Side-chain replacements in a minibinder against the synaptotagmin-10 C2 domain

A loop phenylalanine, set among arginines, marked the site on the C2 domain of human synaptotagmin-10 where a helical minibinder of 79 residues was modelled. The structures and binding outcomes described here were all computed, with no experimental measurement behind them.

Target sequence: ICGKLNFTLQYDYENELLVVKIIKALDLPAKDFTGTSDPYVKMYLLPDRKKKFQTRVHRKTLNPLFDETFQFPVAYDQLSNRKLHFSVYDFDRFSRHDMIGEVILDNLFEVSDLSREATVWK

Starting binder sequence: GSEEIIEEAIERIEKISPESAREAILEFVKREEGEEGFKKTKKNIKDYDYEMIKMFVRVVGEDNPENAIMILKLAEELQ

Predicted complex (target, then binder):
């Protein structure tokens, strides 16, 4: 079973921000017996784990449409030392949320106004 | 609408200590889900930061906006 995460990256040189838009995910794996999930995306600009962003939770969908934008303060010349980490979780009120996929991106110093689609593989 | 109610509650919860907000969530769960729900949530919520607190409040508020209001009132009482 294979999922995909669709997002864009661009760098705002004026404000020194890595701008990340999480557009959507497609074909996410379902929870064991429910046939669906409650996905959200967590992200870091590694190695820093203190600054994090999370999308809202989308209930009962394997194809969430997030359309949420996040901004990581970072100097352009520091991007070569940083990795963008996305993890997709399944929300649960009571238990630890299960990670259903992740994407790790390096080579961020070449970021441009490109829309990228990355496959979330579990 | 209901989204405005939820987001206003969240804004006010952000002004309360995360410790009090976590306790409010625990009390909410005890009332809604009983002792077993409380015990499970207590184990997992210890390290919730504001982002996880907000996420929880949004999810339960989407089921019923009064849930977000209840958590806010409990948090205000506990601070």
């Amino acid at each position: 079973i294979c999922g995909k995460l669709n997002f864009t990256l661009q760098y705002d040189y004026e404000n020194e921000l890595l701008v990340v838009k999480i557009i959507k995910a497609l074909d996410l794996p379902a929870k064991d017996f429910t046939g669906t999930s409650d996905p959200y995306v967590k992200m870091y600009l590694l190695p820093d784990r203190k600054k994090k962003f999370q999308t809202r939770v989308h209930r009962k969908t394997l194809n969430p449409l997030f359309d949420e934008t996040f901004q990581f303060p970072v100097a352009y010349d520091q991007l070569s030392n940083r990795k963008l980490h996305f993890s997709v979780y399944d929300f649960d009120r009571f238990s630890r949320h299960d990670m259903i996929g992740e994407v790790i991106l390096d080579n961020l110093f070449e970021v441009s106004d490109l829309s990228r689609e990355a496959t979330v593989w579990k | 609408g209901s989204e405005e109610i939820i987001e206003e509650a969240i804004e006010r919860i952000e002004k309360i200590s995360p410790e009090s907000a976590r306790e409010a969530i625990l009390e909410f769960v005890k009332r809604e889900e009983g002792e077993e729900g409380f015990k499970k949530t207590k184990k997992n919520i210890k390290d919730y930061d504001y982002e996880m607190i907000k996420m929880f409040v949004r999810v339960v508020g989407e089921d019923n906006p009064e849930n977000a209001i209840m958590i806010l009132k409990l948090a205000e009482e506990l601070q």

Target residues are labelled as such below, and all others belong to the binder. At the start, the phenylalanine, target F94, lay against E33 and K40. Helix 4 placed M55 and V59 against target V57 and F91, while acidic side chains paired with target K52, R56, R59 and R93. Each variant was made from, and compared with, the best design up to that point, called the parent sequence.

1. According to the prediction, the V29→T variant bound the target about as well as the parent sequence. Valine and threonine at this helix 2 position both only grazed target F94. Elsewhere, N44 traded its hydrogen bond to the backbone of target F94 for bonds to the backbone of target R93 and S95, with no evident net benefit. V29 was retained.

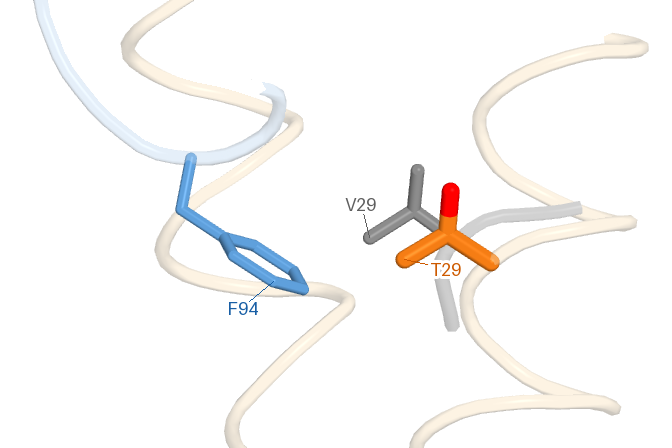
V29→T beside target F94, with the old side chain in gray, the new one in orange and the target in blue. In every panel, a dashed line is a polar contact in that particular model; some don't hold up in repeat predictions, and the text doesn't count them.

2. S2→E was predicted to be binding-neutral. Neither residue, at the start of helix 1, made lasting contact with the target, so the added negative charge had no partner despite the basic character of the site. The replacement was dropped.

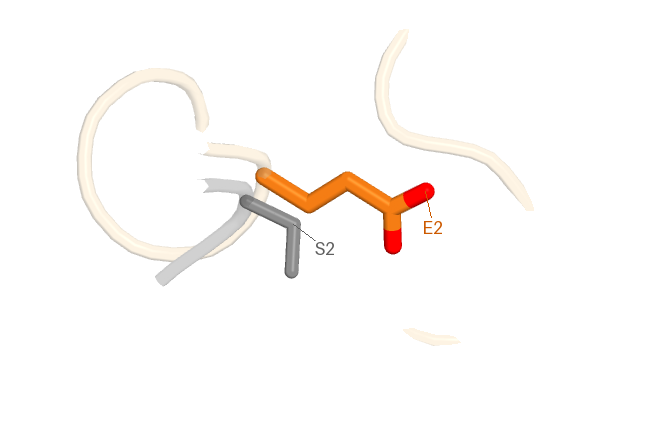
S2→E, with no target residue near enough to draw.

3. Next to the parent sequence, the E62→M variant was expected to bind worse. E62 in helix 4 had made only marginal contact with target R59, yet with methionine the binder could not be placed reliably. Losing a negative charge near that arginine may have mattered, though there was no dependable structure to confirm it. E62 stayed.

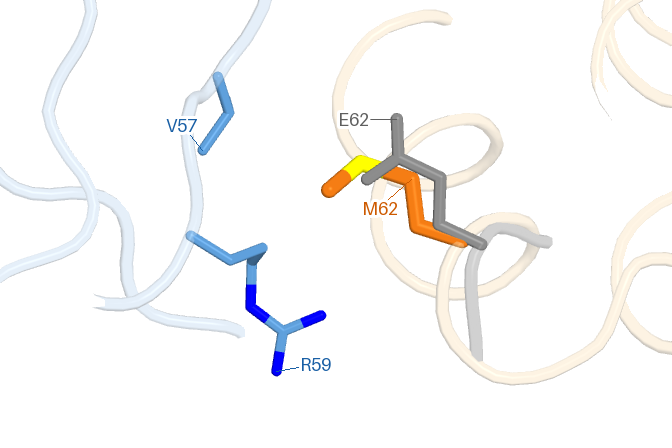
E62→M with target V57 and R59.

4. G37→E yielded a tighter binder in the prediction. Glycine in helix 3 had scarcely reached target F94, whereas glutamate rested against it, plausibly using the methylene groups of its side chain. Elsewhere, E51 met target K52, M52 met target H97, and E62 formed a salt bridge with target R59. This variant became the parent sequence.

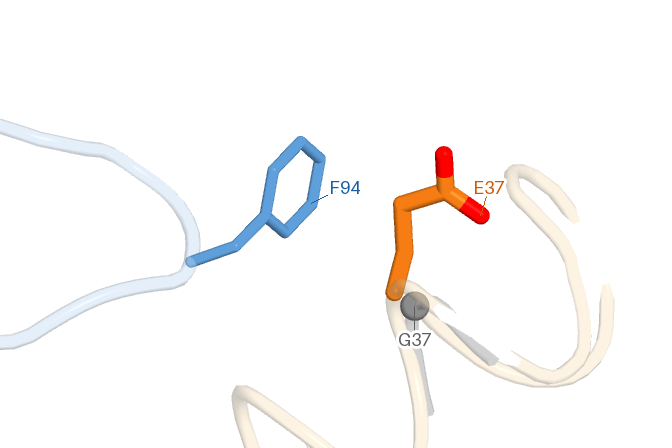
G37→E with target F94.

5. When D49→R was introduced into the parent sequence, predicted binding declined sharply. D49, in the loop before helix 4, had formed a salt bridge with target K52, and the arginine variant had no trustworthy bound arrangement. The likely cause was charge reversal, which would turn attraction to the lysine into repulsion. D49 was kept.

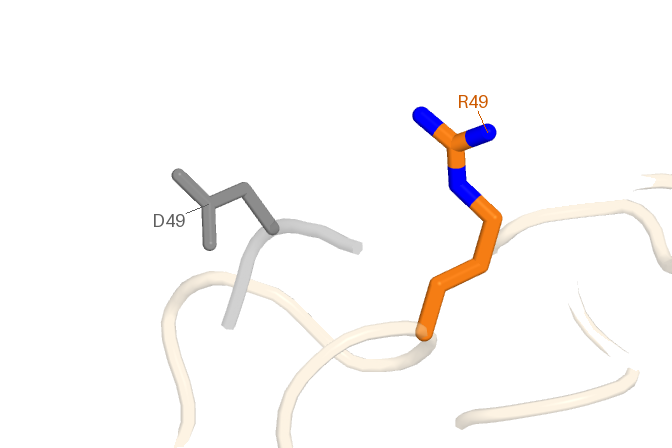
D49→R, with the old binder laid onto the new pose and no target residue near enough to draw.

6. For N44→V/I53→L, the computed binding verdict was favorable. In helix 3, valine gave up the asparagine's hydrogen bond to the backbone of target F94 but stayed against target S95 and R96. Position 53 in helix 4 had no steady target contact before or after. T41 gained a hydrogen bond to the backbone of target R93 and Y48 gained one to target H97, while V29 lost its packing with target F94 and D63 its salt bridge with target R93. This variant could not apportion credit between the replacements, and both were carried forward.

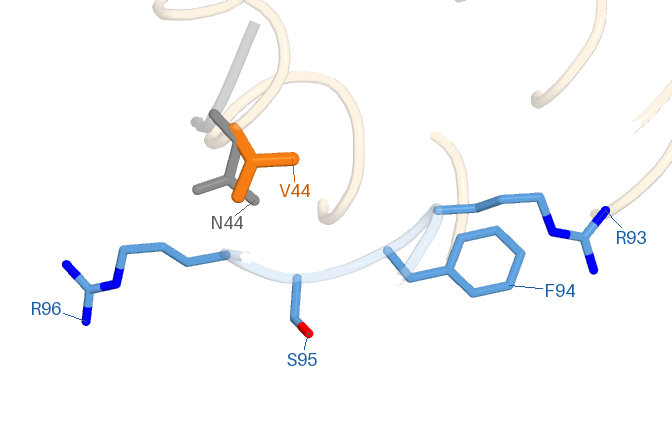
N44→V with target R93, F94, S95 and R96.

7. According to the prediction, the F56→W variant bound better than the parent sequence. Phenylalanine in helix 4 had lain against target R93. Tryptophan kept that contact, reached target F91 and hydrogen-bonded to the backbone of target R93, while T41 lost its bond to that backbone. The indole's broader face and NH donor probably suited a loop offering both an aromatic ring and a backbone carbonyl. W56 entered the parent sequence.

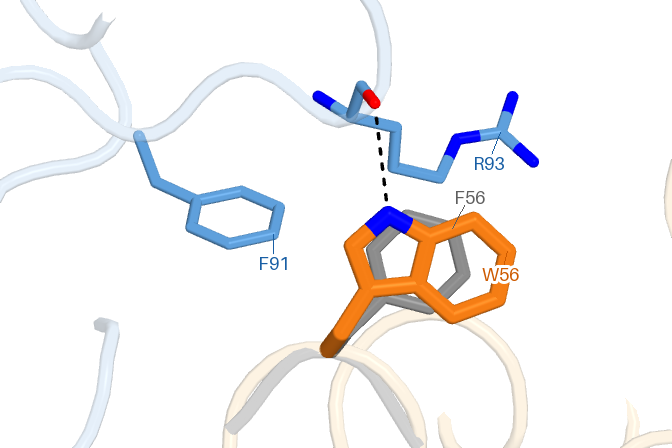
F56→W with target F91 and R93.

8. E76→L was computed to be neutral for binding. This helix 5 position did not engage the target with either side chain. A new contact between V44 and target R93 brought no clear advantage, and E76 remained.

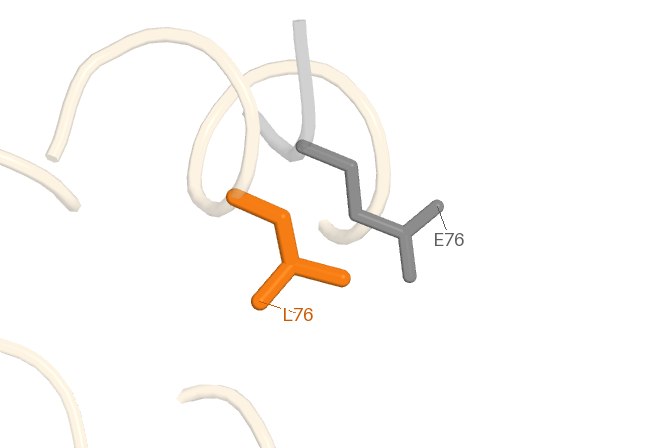
E76→L, with no target residue close enough to show.

9. Next to the parent sequence, the W56→Y variant was predicted to bind about equally well. Tyrosine no longer reached target F91, but it still leaned on target R93 and hydrogen-bonded to it. This suggested that an aromatic side chain able to form a hydrogen bond mattered more here than ring size. W56 was retained.

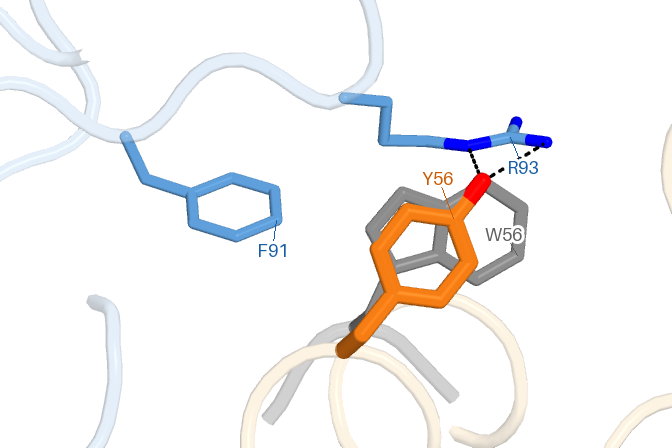
W56→Y with target F91 and R93.

10. E33→F yielded a tighter modelled binder. Glutamate in helix 2 had formed a salt bridge with target R93 and touched target F94. Phenylalanine gave up the bridge and kept the contact with target F94. Meanwhile V29 returned to target F94, and D63 regained its salt bridge with target R93. An aromatic neighbor probably suited the target's phenyl ring better, while D63 took over the charge pairing. F33 was carried forward.

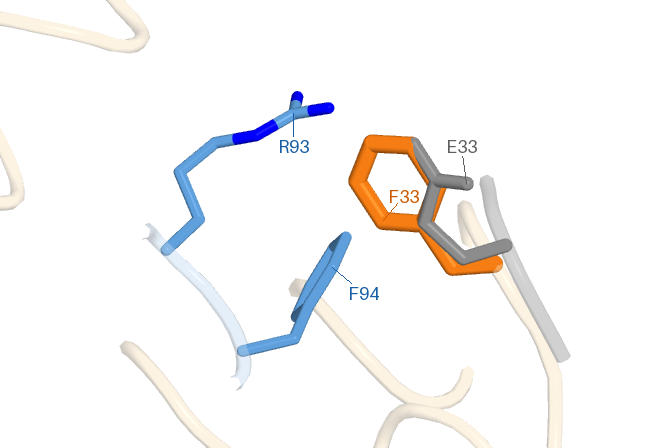
E33→F with target R93 and F94.

11. When E51→S was introduced, predicted binding held steady. Glutamate in helix 4 had only brushed target K52 and Q54, and serine hydrogen-bonded to both. Those bonds may have been offset by the missing negative charge or by the loss of packing between R58 and target R56. The parent sequence kept E51.

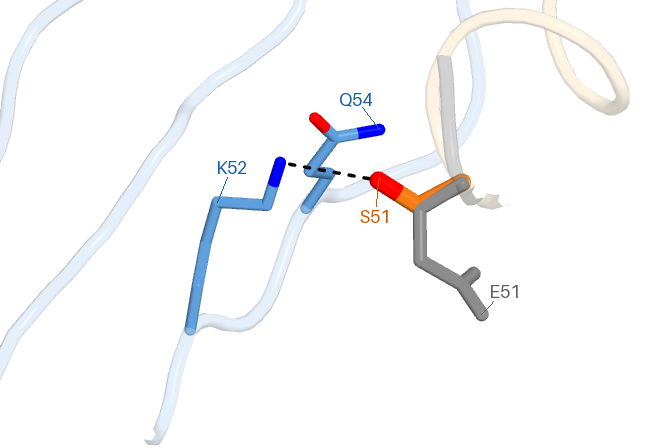
E51→S with target K52 and Q54.

12. For F38→Y, the predicted binding verdict was neutral. Neither ring at this helix 3 position held a contact with the target, so the added hydroxyl had no partner there. A backbone hydrogen bond appeared between E51 and target Q54 without shifting the outcome. F38 stayed.

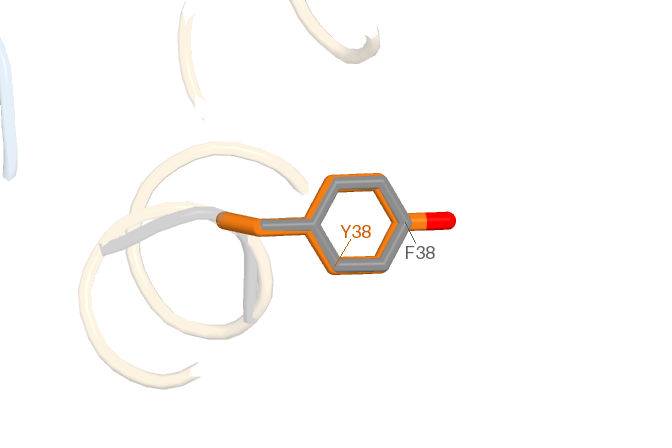
F38→Y, with no target residue near enough to draw.

13. According to the prediction, W56→Y, now in a parent sequence containing F33, again made little difference to binding. Tyrosine lay against target R93 and hydrogen-bonded to its backbone, as tryptophan had, but missed target F91. Other contacts shifted both ways: F33 reached target R93, for example, while Y48 lost its hydrogen bond to target H97. The two aromatic donors again appeared interchangeable, and W56 remained.

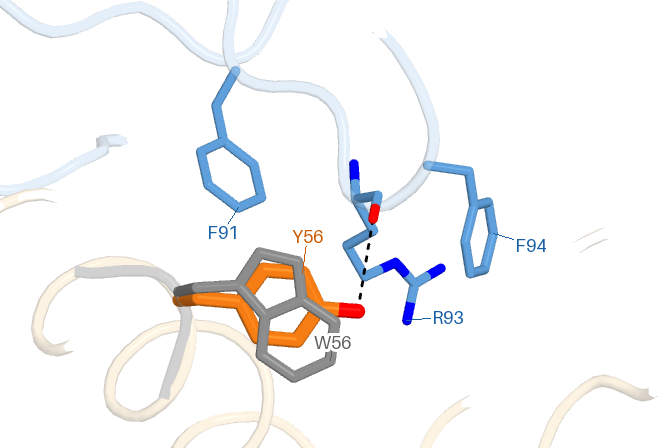
W56→Y with target F91, R93 and F94.

14. V44→N was a probable loss for predicted binding. The restored asparagine recovered its hydrogen bond to the backbone of target F94 and touched target S95 and R96, where valine had touched only target S95. Some contacts were gained elsewhere, but E7 lost its salt bridge with target R56 and V60 left target R93. The local contacts did not explain the result. Because L53 was unchanged, the reversal tentatively supported a contribution from valine in variant 6, and V44 was kept.

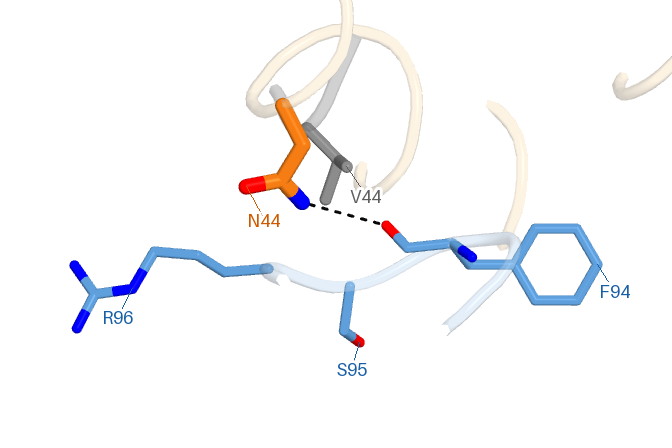
V44→N with target F94, S95 and R96.

15. Next to the parent sequence, the M52→D variant was predicted to bind better. Methionine in helix 4 had skimmed target Y40, K52, Q54 and H97, whereas aspartate formed a salt bridge with target K52. F33 also gained contact with target R93 and V44 with target R96, although Y48 lost its hydrogen bond to target H97 and V60 left target R93. A defined charge pair beside that of D49 seemed to suit this spot better than loose hydrophobic contact. D52 joined the parent sequence.

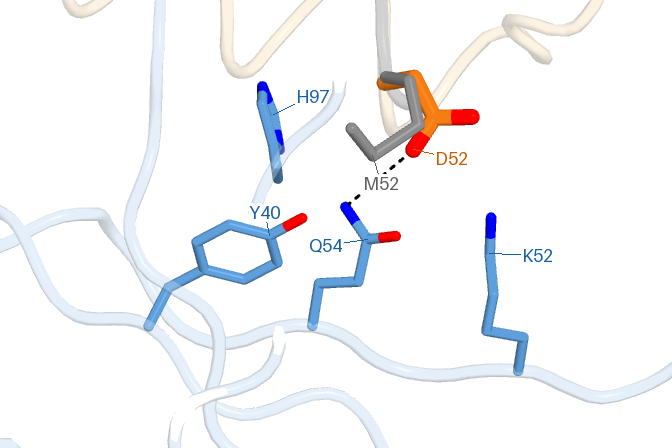
M52→D with target Y40, K52, Q54 and H97.

16. K40→R yielded a binder computed to be roughly equivalent to the parent sequence. Both long, basic side chains reached from helix 3 to lie against target F94, and arginine added a hydrogen bond to target S95. The extra bond apparently contributed little beyond the shared packing, and K40 was retained.

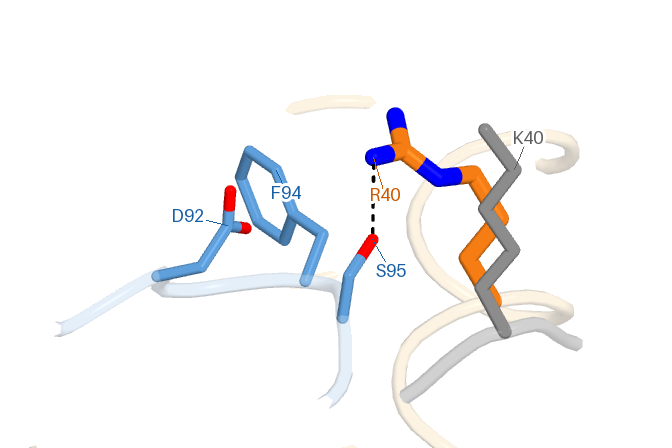
K40→R with target D92, F94 and S95.

17. When F33→W was introduced, predicted binding declined. Tryptophan contacted target R93 and F94 just as phenylalanine had. Around it, V29 lost contact with target F94, V44 exchanged target R96 for target F94, and Y48 and V60 recovered their earlier contacts. The larger ring may have fitted less well around the loop, but the contacts gave no clear explanation. F33 stayed.

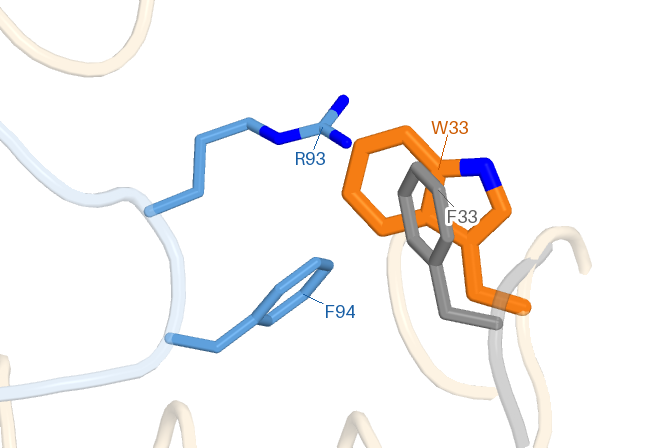
F33→W with target R93 and F94.

18. For E37→Y/Y48→Q, the computed binding verdict was unfavorable. Tyrosine at position 37 rested on target F94, as glutamate had. In the binder's loop, Y48 had lightly touched target D92 and H97, while glutamine made no lasting contact. D47 gained a salt bridge with target R96, but F33 lost contact with target R93 and K40 with target F94. Crowding by Y37 and removal of the Y48 ring were both possible causes and could not be separated. Neither replacement was kept.

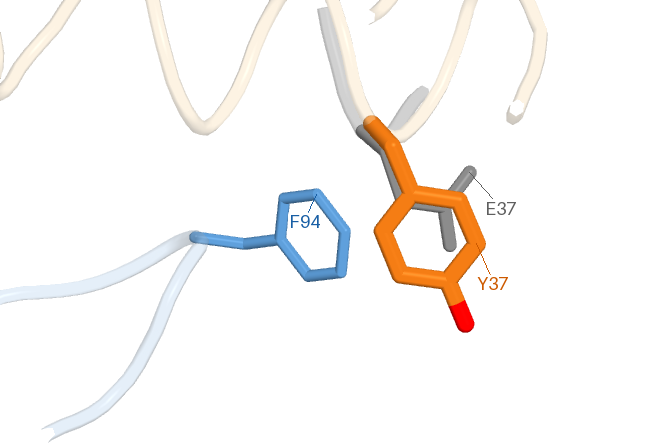
E37→Y with target F94.

The best design overall was variant 15, which carried E33→F/G37→E/N44→V/M52→D/I53→L/F56→W. It was predicted to bind far better than the starting design, and its interface was modelled with confidence.

Final binder sequence: GSEEIIEEAIERIEKISPESAREAILEFVKREFGEEEFKKTKKVIKDYDYEDLKMWVRVVGEDNPENAIMILKLAEELQ

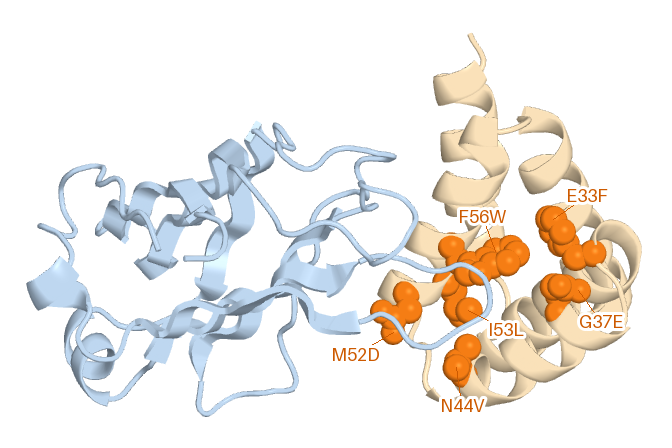
The whole final complex, with the target in pale blue, the binder in pale orange and the side chains that differ from the start as orange spheres.

The predictions favored a binder that enclosed the target loop from F91 to R96 with well-fitted side chains. V29, F33, E37 and K40 surrounded target F94. Position 33 preferred phenylalanine to glutamate or tryptophan, position 37 preferred glutamate to glycine, and position 40 accepted lysine or arginine. Valine was probably better than asparagine at position 44, against target S95 and R96. Position 56 favored tryptophan or tyrosine, each able to lie against target R93 and hydrogen-bond to it. M55 and V59 supplied hydrophobic contact with target V57 and F91, though neither was varied.

Around this packing, the predictions favored acidic residues facing the target's basic ones, most clearly D49 and D52 at target K52. E3 and E7 paired with target R56, and D63 with target R59 and R93, although these positions went untested. The changes to avoid were a positive charge at position 49, methionine in place of E62, a bulkier ring at position 33, and the E37→Y/Y48→Q combination. Single replacements away from the interface, and added hydrogen bonds at positions 40 and 51, left predicted binding about where it was.